# Design review: a minibinder against a bacterial dehydratase

The binder covers a groove-like patch of its target where a long, mostly greasy helix lies beside an exposed strand edge, with charged residues around the rim. The target is 4a-hydroxytetrahydrobiopterin dehydratase from Candidatus Kaiserbacteria, possibly only one domain of it. Structures and binding outcomes alike were computed, by modelling each interface and scoring it; nothing was measured.

Target sequence: MKKKLSKKELDNELRSLTHSWKFNTAHTSITLTFDHIGYIDALILVSKLVVYAEVHQQSPIITLNRDKIKISILALDKVGLTKEIFNFARLIDRLPLSTVTKRR

Starting binder, 75 residues: SEEEELLRVLEALARSRSGVEIRLSGPDDDEEVPVSFAQLGYLAVLLLLVSESESDEKAKRIISEVIKRIRRAQQ

A model of the two together, with the target as the first chain:
């Protein structure tokens, strides 16, 4: 059973993330945007995200455009943003975007 | 290689039907179209081929054309 997080718990969870995730105004989603990423690198990242999202039973919305990727994870029920959502965001934080930038 | 890694993950994506939603966005972030994993896979292969020999501008044009075709198909 999913547990609703308090406002303090939500703030703590967001603070635990290493990238610049942001709440929407209603605190029903968190969004991360990377600018200055090429399309190929972004597609590689998306491919990894989809696999991890399936394993962790999450349904992010991933938006690609010419030079950025936006990842939004939305609360899908009345419980709001859950610990599981932040666990998935932490997994995303560990994905090797630096590997993309270290490409030879 | 990156190409081999991408192909491996795209094969896994082709078998997955999870709830991830992928969108392509137009030049000014004002229009987003949902894309299937199959469409994403074909786009990835096209862009990989382009990136070996072509400029980033061709990749942008390919993405714009894909967005147009997807939007028309959804009408």
């Amino acid at each position: 059973m999913k547990k609703k997080l308090s406002k303090k718990e939500l703030d703590n969870e967001l603070r635990s993330l290493t990238h610049s995730w942001k709440f929407n105004t209603a605190h029903t989603s968190i969004t991360l945007t990377f600018d200055h990423i090429g399309y190929i690198d972004a597609l590689i990242l998306v491919s990894k995200l989809v696999v991890y999202a399936e394993v962790h039973q999450q349904s992010p919305i991933i938006t690609l455009n010419r030079d950025k990727i936006k990842i939004s994870i939305l609360a899908l029920d009345k419980v709001g943003l859950t610990k599981e959502i932040f666990n998935f965001a932490r997994l995303i934080d560990r994905l090797p975007l630096s590997t993309v930038t270290k490409r030879r | 290689s990156e190409e081999e890694e991408l192909l491996r993950v795209l094969e896994a994506l082709a078998r997955s039907r999870s709830g991830v939603e992928i969108r392509l966005s137009g030049p000014d972030d004002d229009e987003e179209v949902p894309v299937s994993f199959a469409q994403l896979g074909y786009l990835a292969v096209l862009l990989l081929l382009v990136s070996e020999s072509e400029s980033d501008e061709k990749a942008k044009r390919i993405i714009s054309e894909v967005i147009k075709r997807i939007r028309r198909a959804q009408q």

On the target, the helix offered Y39, I40, L43, I44, S47 and V50, with K48 and E54 as charged points. The strand offered I61 to L64, and R66 and R103 added positive charge. The starting binder laid its helix 1 along the target helix through L6, V9 and L13, with E5 paired to K48. Its short strand, E21 to L24, ran along the target's strand edge. Helices 2 and 3 reached Y39 and I40 through L47, K60 and I63. This design was the first baseline.

## Candidate 1: P34V + K60E

The P34V + K60E variant was predicted to bring no gain and no loss, so the baseline stayed. P34, in a loop, had no steady target contact, and neither did V34. In helix 3, K60 had packed against the target's Y39 and R66. E60 gave up Y39 but formed a salt bridge with R66. The new pairing of opposite charges may have offset the lost packing, though the two substitutions were not tested apart.

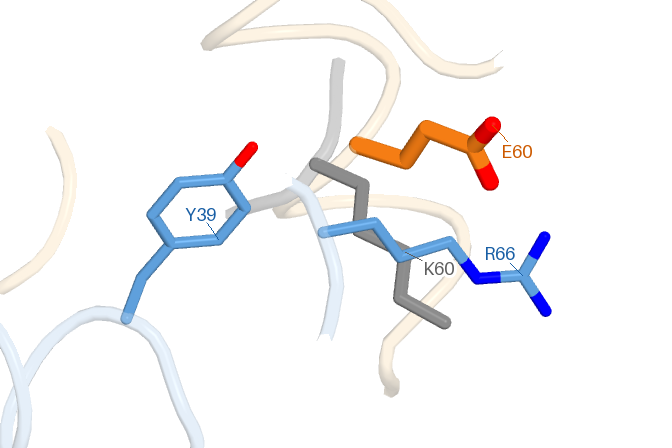
Close-up of K60E near the target's Y39 and R66, with the old side chain in gray, the new one in orange and the target's residues in blue. Throughout, dashed lines are the polar contacts of just the one model drawn; the text follows the consensus of the predictions, so the two can differ.

## Candidate 2: L47V

L47V vs. the baseline: far stronger, by prediction, and it was carried forward as the new baseline. L47, in helix 2, had packed on the target's Y39 and I40; V47 packed on I40 and L43 instead. The whole pose shifted. Binder S25 gained a backbone hydrogen bond to Y39 and a side-chain one to the backbone of R66, and I22 moved from I62 to V50. V9 lost S47, and R23 lost I61. The smaller side chain possibly let the binder settle into this arrangement.

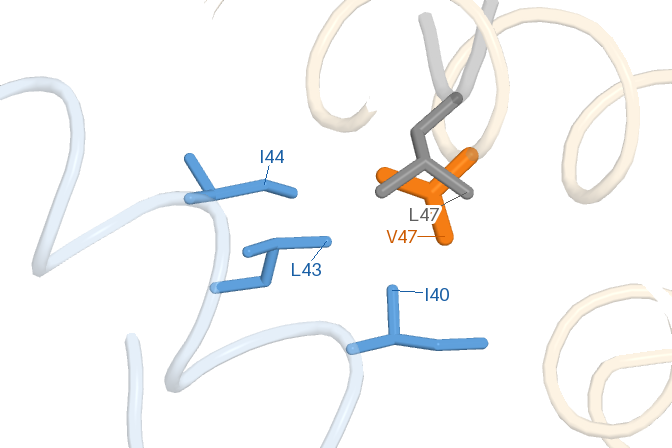
Close-up of L47V near the target's I40, L43 and I44, with the old binder laid onto the new pose.

## Candidate 3: E21L + D56Q

Binding verdict, E21L + D56Q in the binder: predicted to be much worsened, and the baseline stayed. E21, in the strand, had paired backbone to backbone with the target's P60 and I62 while packing on I61. D56, in helix 3, had packed on I40. With both replaced, the model gave no trustworthy placement, so there were no new contacts to compare. Both substitutions removed a negative charge, but the result could not be assigned to either.

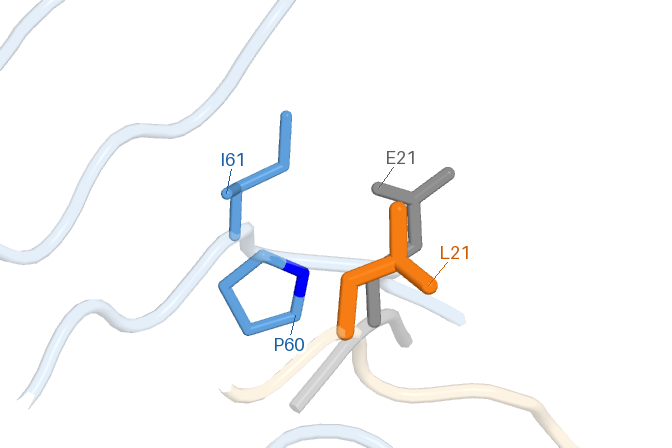
Close-up of E21L near the target's P60 and I61.

## Candidate 4: V20T

V20T was predicted to make the binder more potent than the baseline, and it became the new baseline. Residue 20 sits in the loop just before the binder's strand. V20 had packed on the target's V50, E54 and P60. T20 kept P60 and added a side-chain hydrogen bond to the backbone of Q58, while R23 lost its packing on T63. A small polar side chain may suit this loop-facing spot better than a purely greasy one.

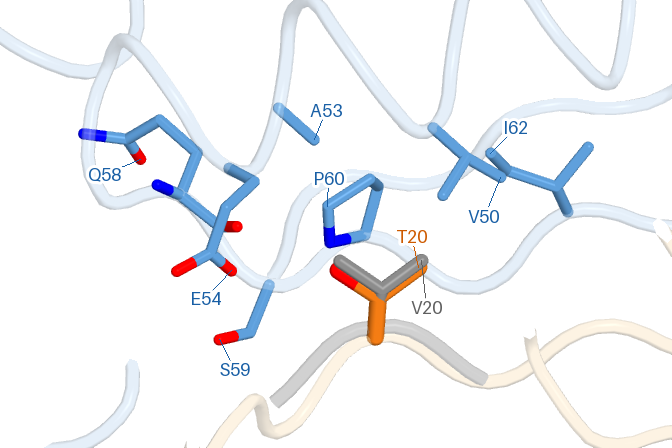
Close-up of V20T near the target's V50, A53, E54, Q58, S59, P60 and I62.

## Candidate 5: S51L

The predicted effect of S51L on binding was unfavorable, and the baseline stayed. S51, near the end of helix 2, only grazed the target's I40, and L51 did no more. Changes appeared around it: V47 lost L43 and D56 lost I40, while R23 regained T63. The bulkier leucine may have disturbed its neighbors without earning a contact of its own.

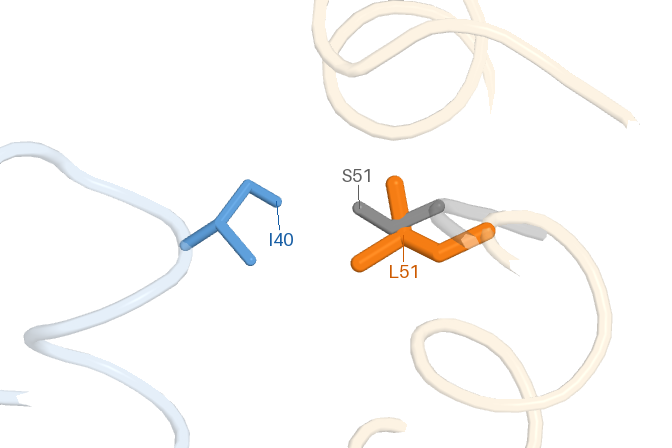
Close-up of S51L near the target's I40.

## Candidate 6: G19H + S25E

The G19H + S25E variant was predicted to bind the target far worse, and the baseline stayed. G19, in the loop before the strand, lightly touched the target's S59 and P60. S25, just after the strand, was much busier: its backbone bonded to Y39 and paired with L64, and its side chain packed on N65 and bonded to the backbone of R66. The variant had no reliable pose. Both replacements were much larger, which may have been too much for these close-fitting loops, but their effects were not separated.

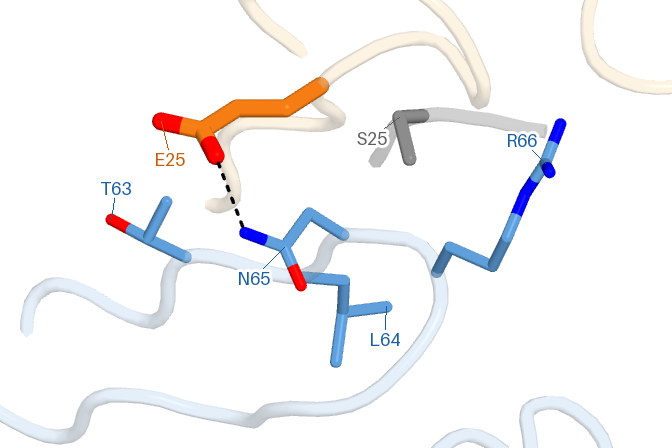
Close-up of S25E near the target's T63, L64, N65 and R66.

## Candidate 7: I63M

I63M vs. the baseline: weaker, by prediction, and the baseline stayed. I63, in helix 3, had packed on the target's Y39. M63 made only faint contact with Y39 and L43. Both side chains are greasy, so the likelier problem was the lost packing against the tyrosine.

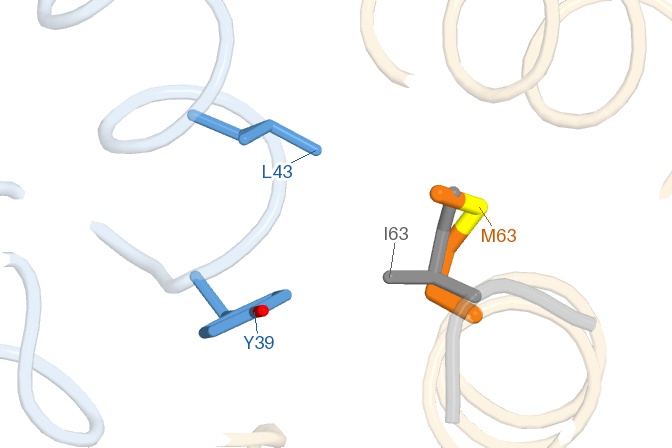
Close-up of I63M near the target's Y39 and L43.

## Candidate 8: L7P + V45R

Binding verdict, L7P + V45R in the binder: predicted to be improved, and the pair was carried forward into the new baseline. Neither position, one in helix 1 and the other in helix 2, held a steady target contact before or after. The changes lay elsewhere. E5 gained a salt bridge with the target's K48 and a hydrogen bond to Y52, and L6 packed on I44. T20 lost its bond to Q58, and L40 lost V50. The added charge pairing at E5 may have helped, but neither substitution can claim the credit.

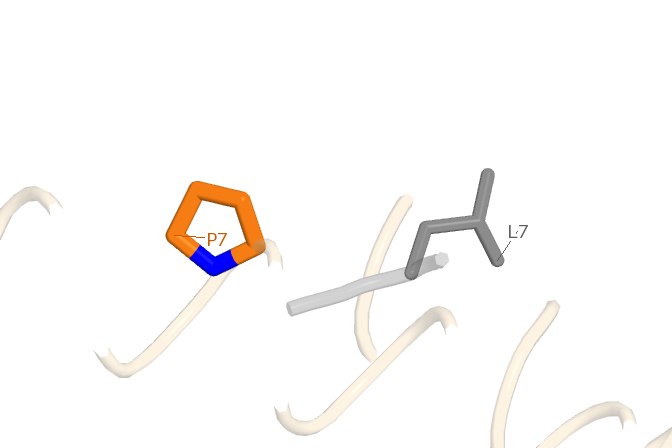
Close-up of L7P with the old binder laid onto the new pose, where no target residue is close enough to be drawn.

## Candidate 9: Q39G

Q39G was predicted to leave the binder less potent than the baseline, which stayed. Residue 39, in helix 2, had no steady target contact with either side chain. L13 even gained packing on the target's V51, and V47 gained I44, so the contacts do not explain the result. Glycine is flexible and tends to weaken helices, which may have been the cost.

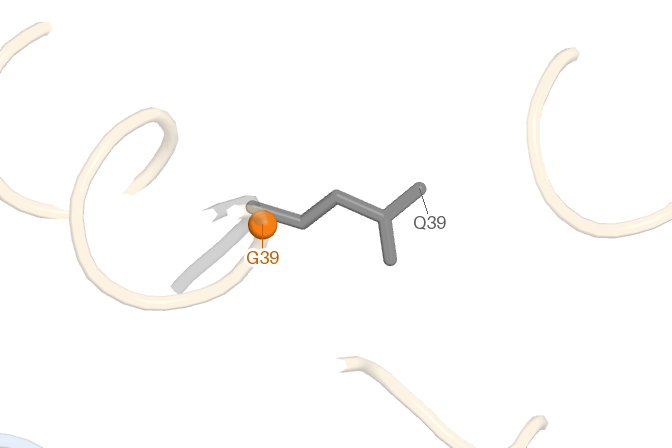
Close-up of Q39G, where no target residue is close enough to be drawn.

## Candidate 10: L24Y

The predicted effect of L24Y on binding was strongly unfavorable, and the baseline stayed. L24, in the strand, had packed on the target's L43 and L64. Y24 kept L64, lost L43 and reached Y39 and N65. The pose shifted: E2, E3 and L6 picked up packing on I44 or I40, but E5 lost both K48 and Y52, and V9 lost K48. The larger aromatic side chain probably did not fit without displacing helix 1.

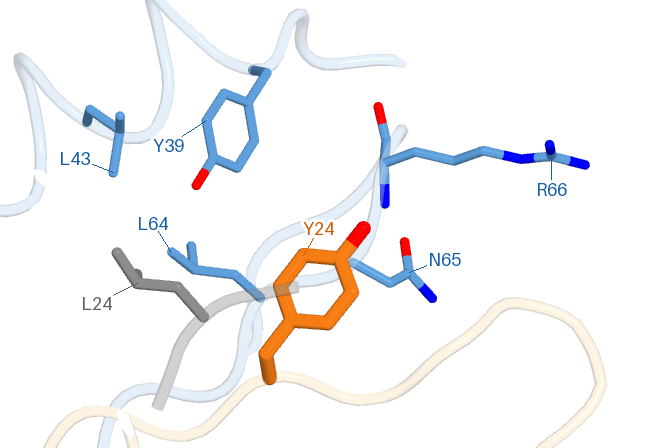
Close-up of L24Y near the target's Y39, L43, L64, N65 and R66.

## Candidate 11: F37A

The F37A variant was predicted to bring no gain and no loss, so the baseline stayed. F37, in helix 2, had packed on the target's V50, which A37 scarcely reached. L40 took up packing on V50, and V9 and L13 both gained V51, while L6 lost I44. These neighboring greasy contacts may have made up for the missing ring.

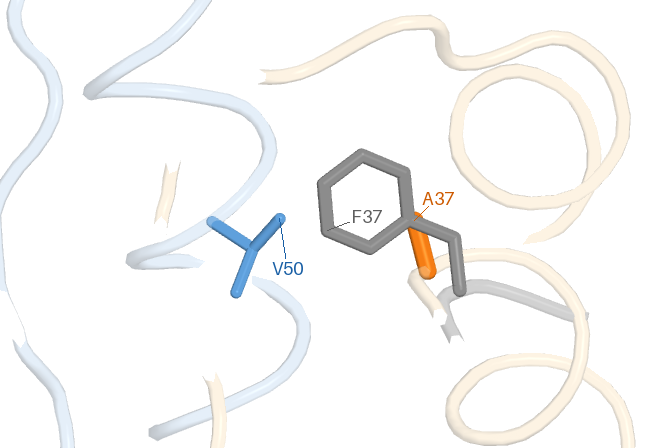
Close-up of F37A near the target's V50.

## Candidate 12: Q39G + V47L

Q39G + V47L vs. the baseline: far weaker, by prediction, and the baseline stayed. Q39 had no steady target contact, whereas V47 packed on the target's I40 and L43. The variant had no dependable pose. Q39G alone had been predicted worse, but not by this much, so restoring the larger leucine at 47 probably added to the damage.

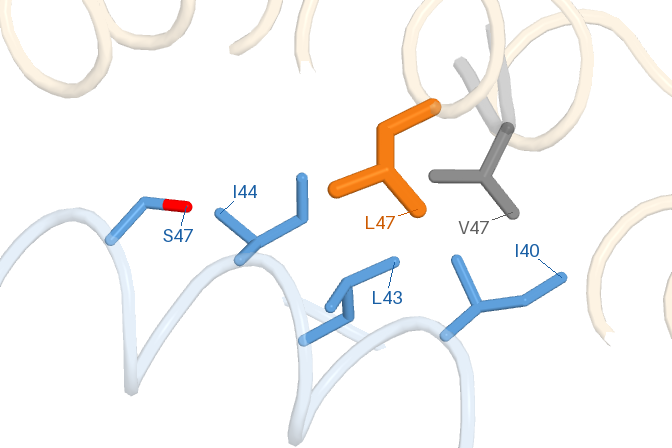
Close-up of V47L near the target's I40, L43, I44 and S47, with the variant laid onto the earlier design's pose.

## Candidate 13: E54D

Binding verdict, E54D in the binder: predicted to be much worsened, and the baseline stayed. The binder's own E54, near the end of helix 2, had no steady target contact, and neither did D54. The losses were in helix 1, where E5 gave up the target's K48 and Y52 and V9 gave up K48. Losing that charge pairing may account for the drop, but the contacts do not show how so small a substitution caused it.

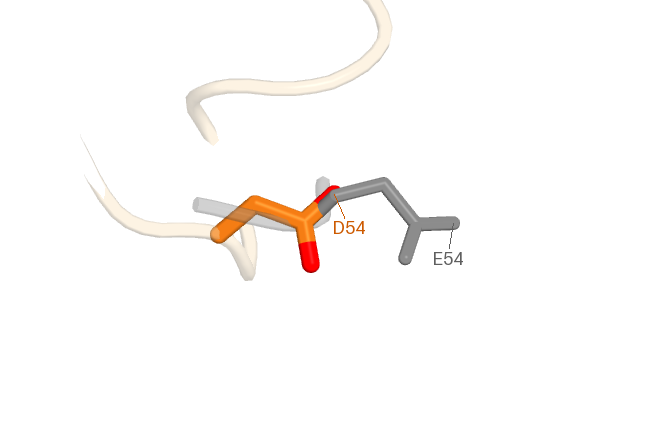
Close-up of E54D with the old binder laid onto the new pose, where no target residue is close enough to be drawn.

## Candidate 14: S25I

S25I was predicted to make the binder less potent than the baseline, which stayed. I25 kept the backbone bonds to the target's Y39 and L64 and the packing on N65, but lost the side-chain bond to the backbone of R66. Isoleucine's side chain cannot form hydrogen bonds, which probably explains part of the loss. Elsewhere, R23 gained I61, while E5 lost K48, L13 lost S47 and E32 lost its hydrogen bond to N65.

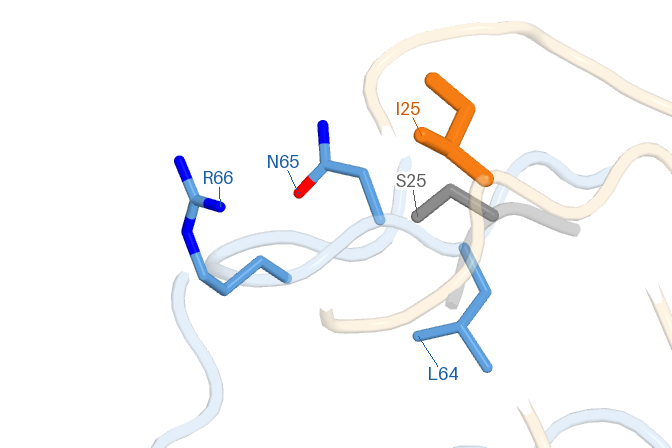
Close-up of S25I near the target's L64, N65 and R66.

## Candidate 15: L24Y + K58R

The predicted effect of L24Y + K58R on binding was strongly unfavorable, and the baseline stayed. Y24 again traded the target's L43 for Y39 and N65 while keeping L64. Residue 58, in helix 3, had no steady contact as lysine or arginine. The pose shifted, with E2 gaining I44, L6 gaining L43 and T20 gaining V50, but E5 again lost K48 and Y52, and V9 lost K48. As L24Y alone had fared much the same, the bulk of tyrosine was the likelier cause.

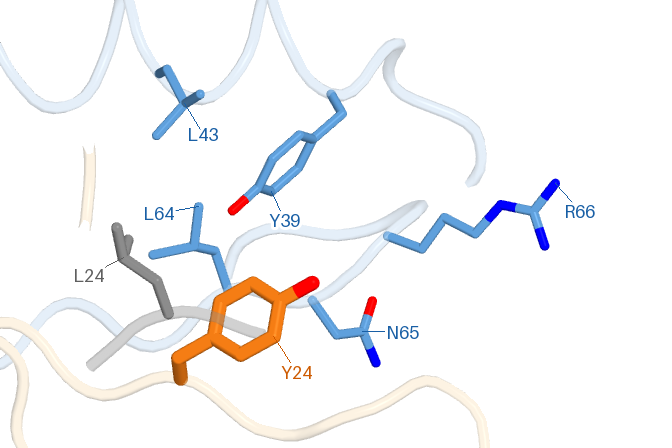
Close-up of L24Y, from the variant that also carried K58R, near the target's Y39, L43, L64, N65 and R66.

## Candidate 16: S51Y

The S51Y variant was predicted to bind the target worse, and the baseline stayed. S51 had only brushed the target's I40; Y51 packed on R103 instead. V47 gained I44 but lost L43, L48 lost I44, and D56 lost I40. The large side chain's new contact may not have repaid the greasy packing lost around it.

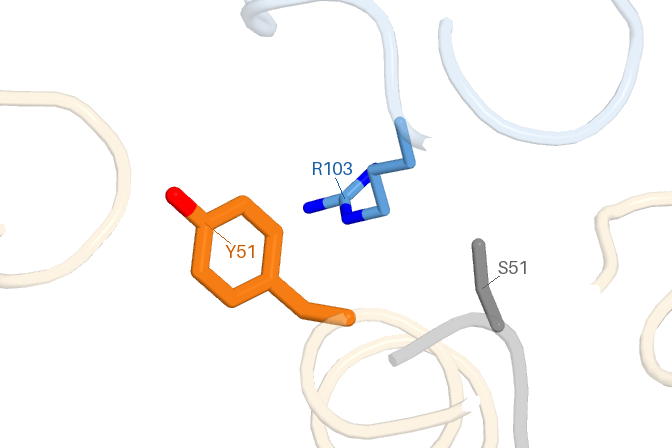
Close-up of S51Y near the target's R103, with the old binder laid onto the new pose.

## Candidate 17: L24Y + L43I

L24Y + L43I vs. the baseline: far weaker, by prediction, and the baseline stayed. Y24 packed on the target's Y39 and L64 and gained a hydrogen bond to Y39, but lost L43. The binder's own L43, in helix 2, had lightly touched the target's L43; I43 had no steady contact. The pose shifted, E2, E3 and L6 found new packing on the target helix, and E5 once more lost K48 and Y52, with V9 losing K48. One added polar contact apparently did not make up for the poorer fit.

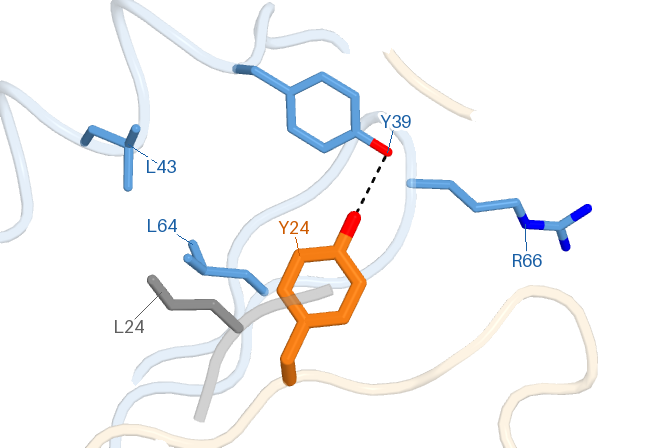
Close-up of L24Y, from the variant that also carried L43I, near the target's Y39, L43, L64 and R66.

## Candidate 18: E21V

Binding verdict, E21V in the binder: predicted to be steady, and the baseline stayed. V21 kept everything E21 had: backbone pairing with the target's P60 and I62, and packing on I61. The backbone seems to do most of the work here, so losing the charge cost little.

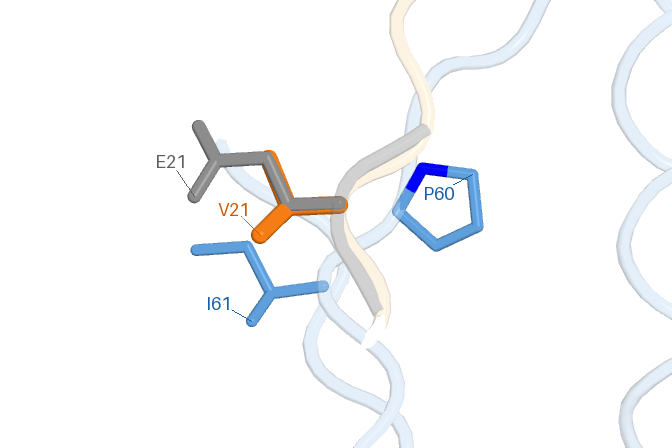
Close-up of E21V near the target's P60 and I61.

## The best design

The best design carried L7P, V20T, V45R and L47V, and was predicted to bind far better than the start.

Final binder: SEEEELPRVLEALARSRSGTEIRLSGPDDDEEVPVSFAQLGYLARLVLLVSESESDEKAKRIISEVIKRIRRAQQ

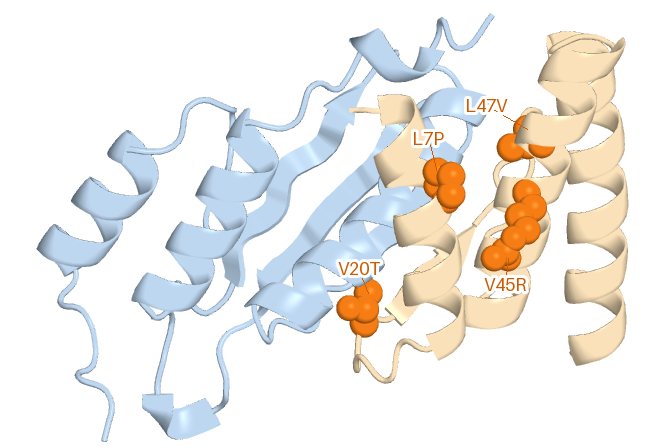
The whole final complex, with the target in pale blue, the binder in pale orange and the side chains that differ from the start as orange spheres.

## What this target wants from a binder

The predictions favor a greasy helix 1 face, with L6, V9 and L13 against the target's I44, S47 and V50, plus an acid at position 5 for K48 and Y52. That acid's contacts were lost in every L24Y variant and in E54D, all predicted far worse.

Along the strand edge, backbone pairing matters most. Position 21 accepted valine, while the failure of leucine there came with D56Q and remains unresolved. Position 24 wants leucine, not tyrosine. Position 25 wants a small polar serine: isoleucine was predicted worse, and glutamate far worse, though only alongside G19H. Threonine was favored over valine at 20.

Against Y39, I40 and L43, valine suits position 47 and isoleucine suits 63. Position 51 is best kept small, since leucine and tyrosine both hurt. Position 37 tolerated alanine, and position 60 accepted a reversed charge alongside P34V.

Residues that do not touch the target still count. The predictions advise against glycine at 39 and aspartate at 54, and they favor L7P with V45R, though only as a pair.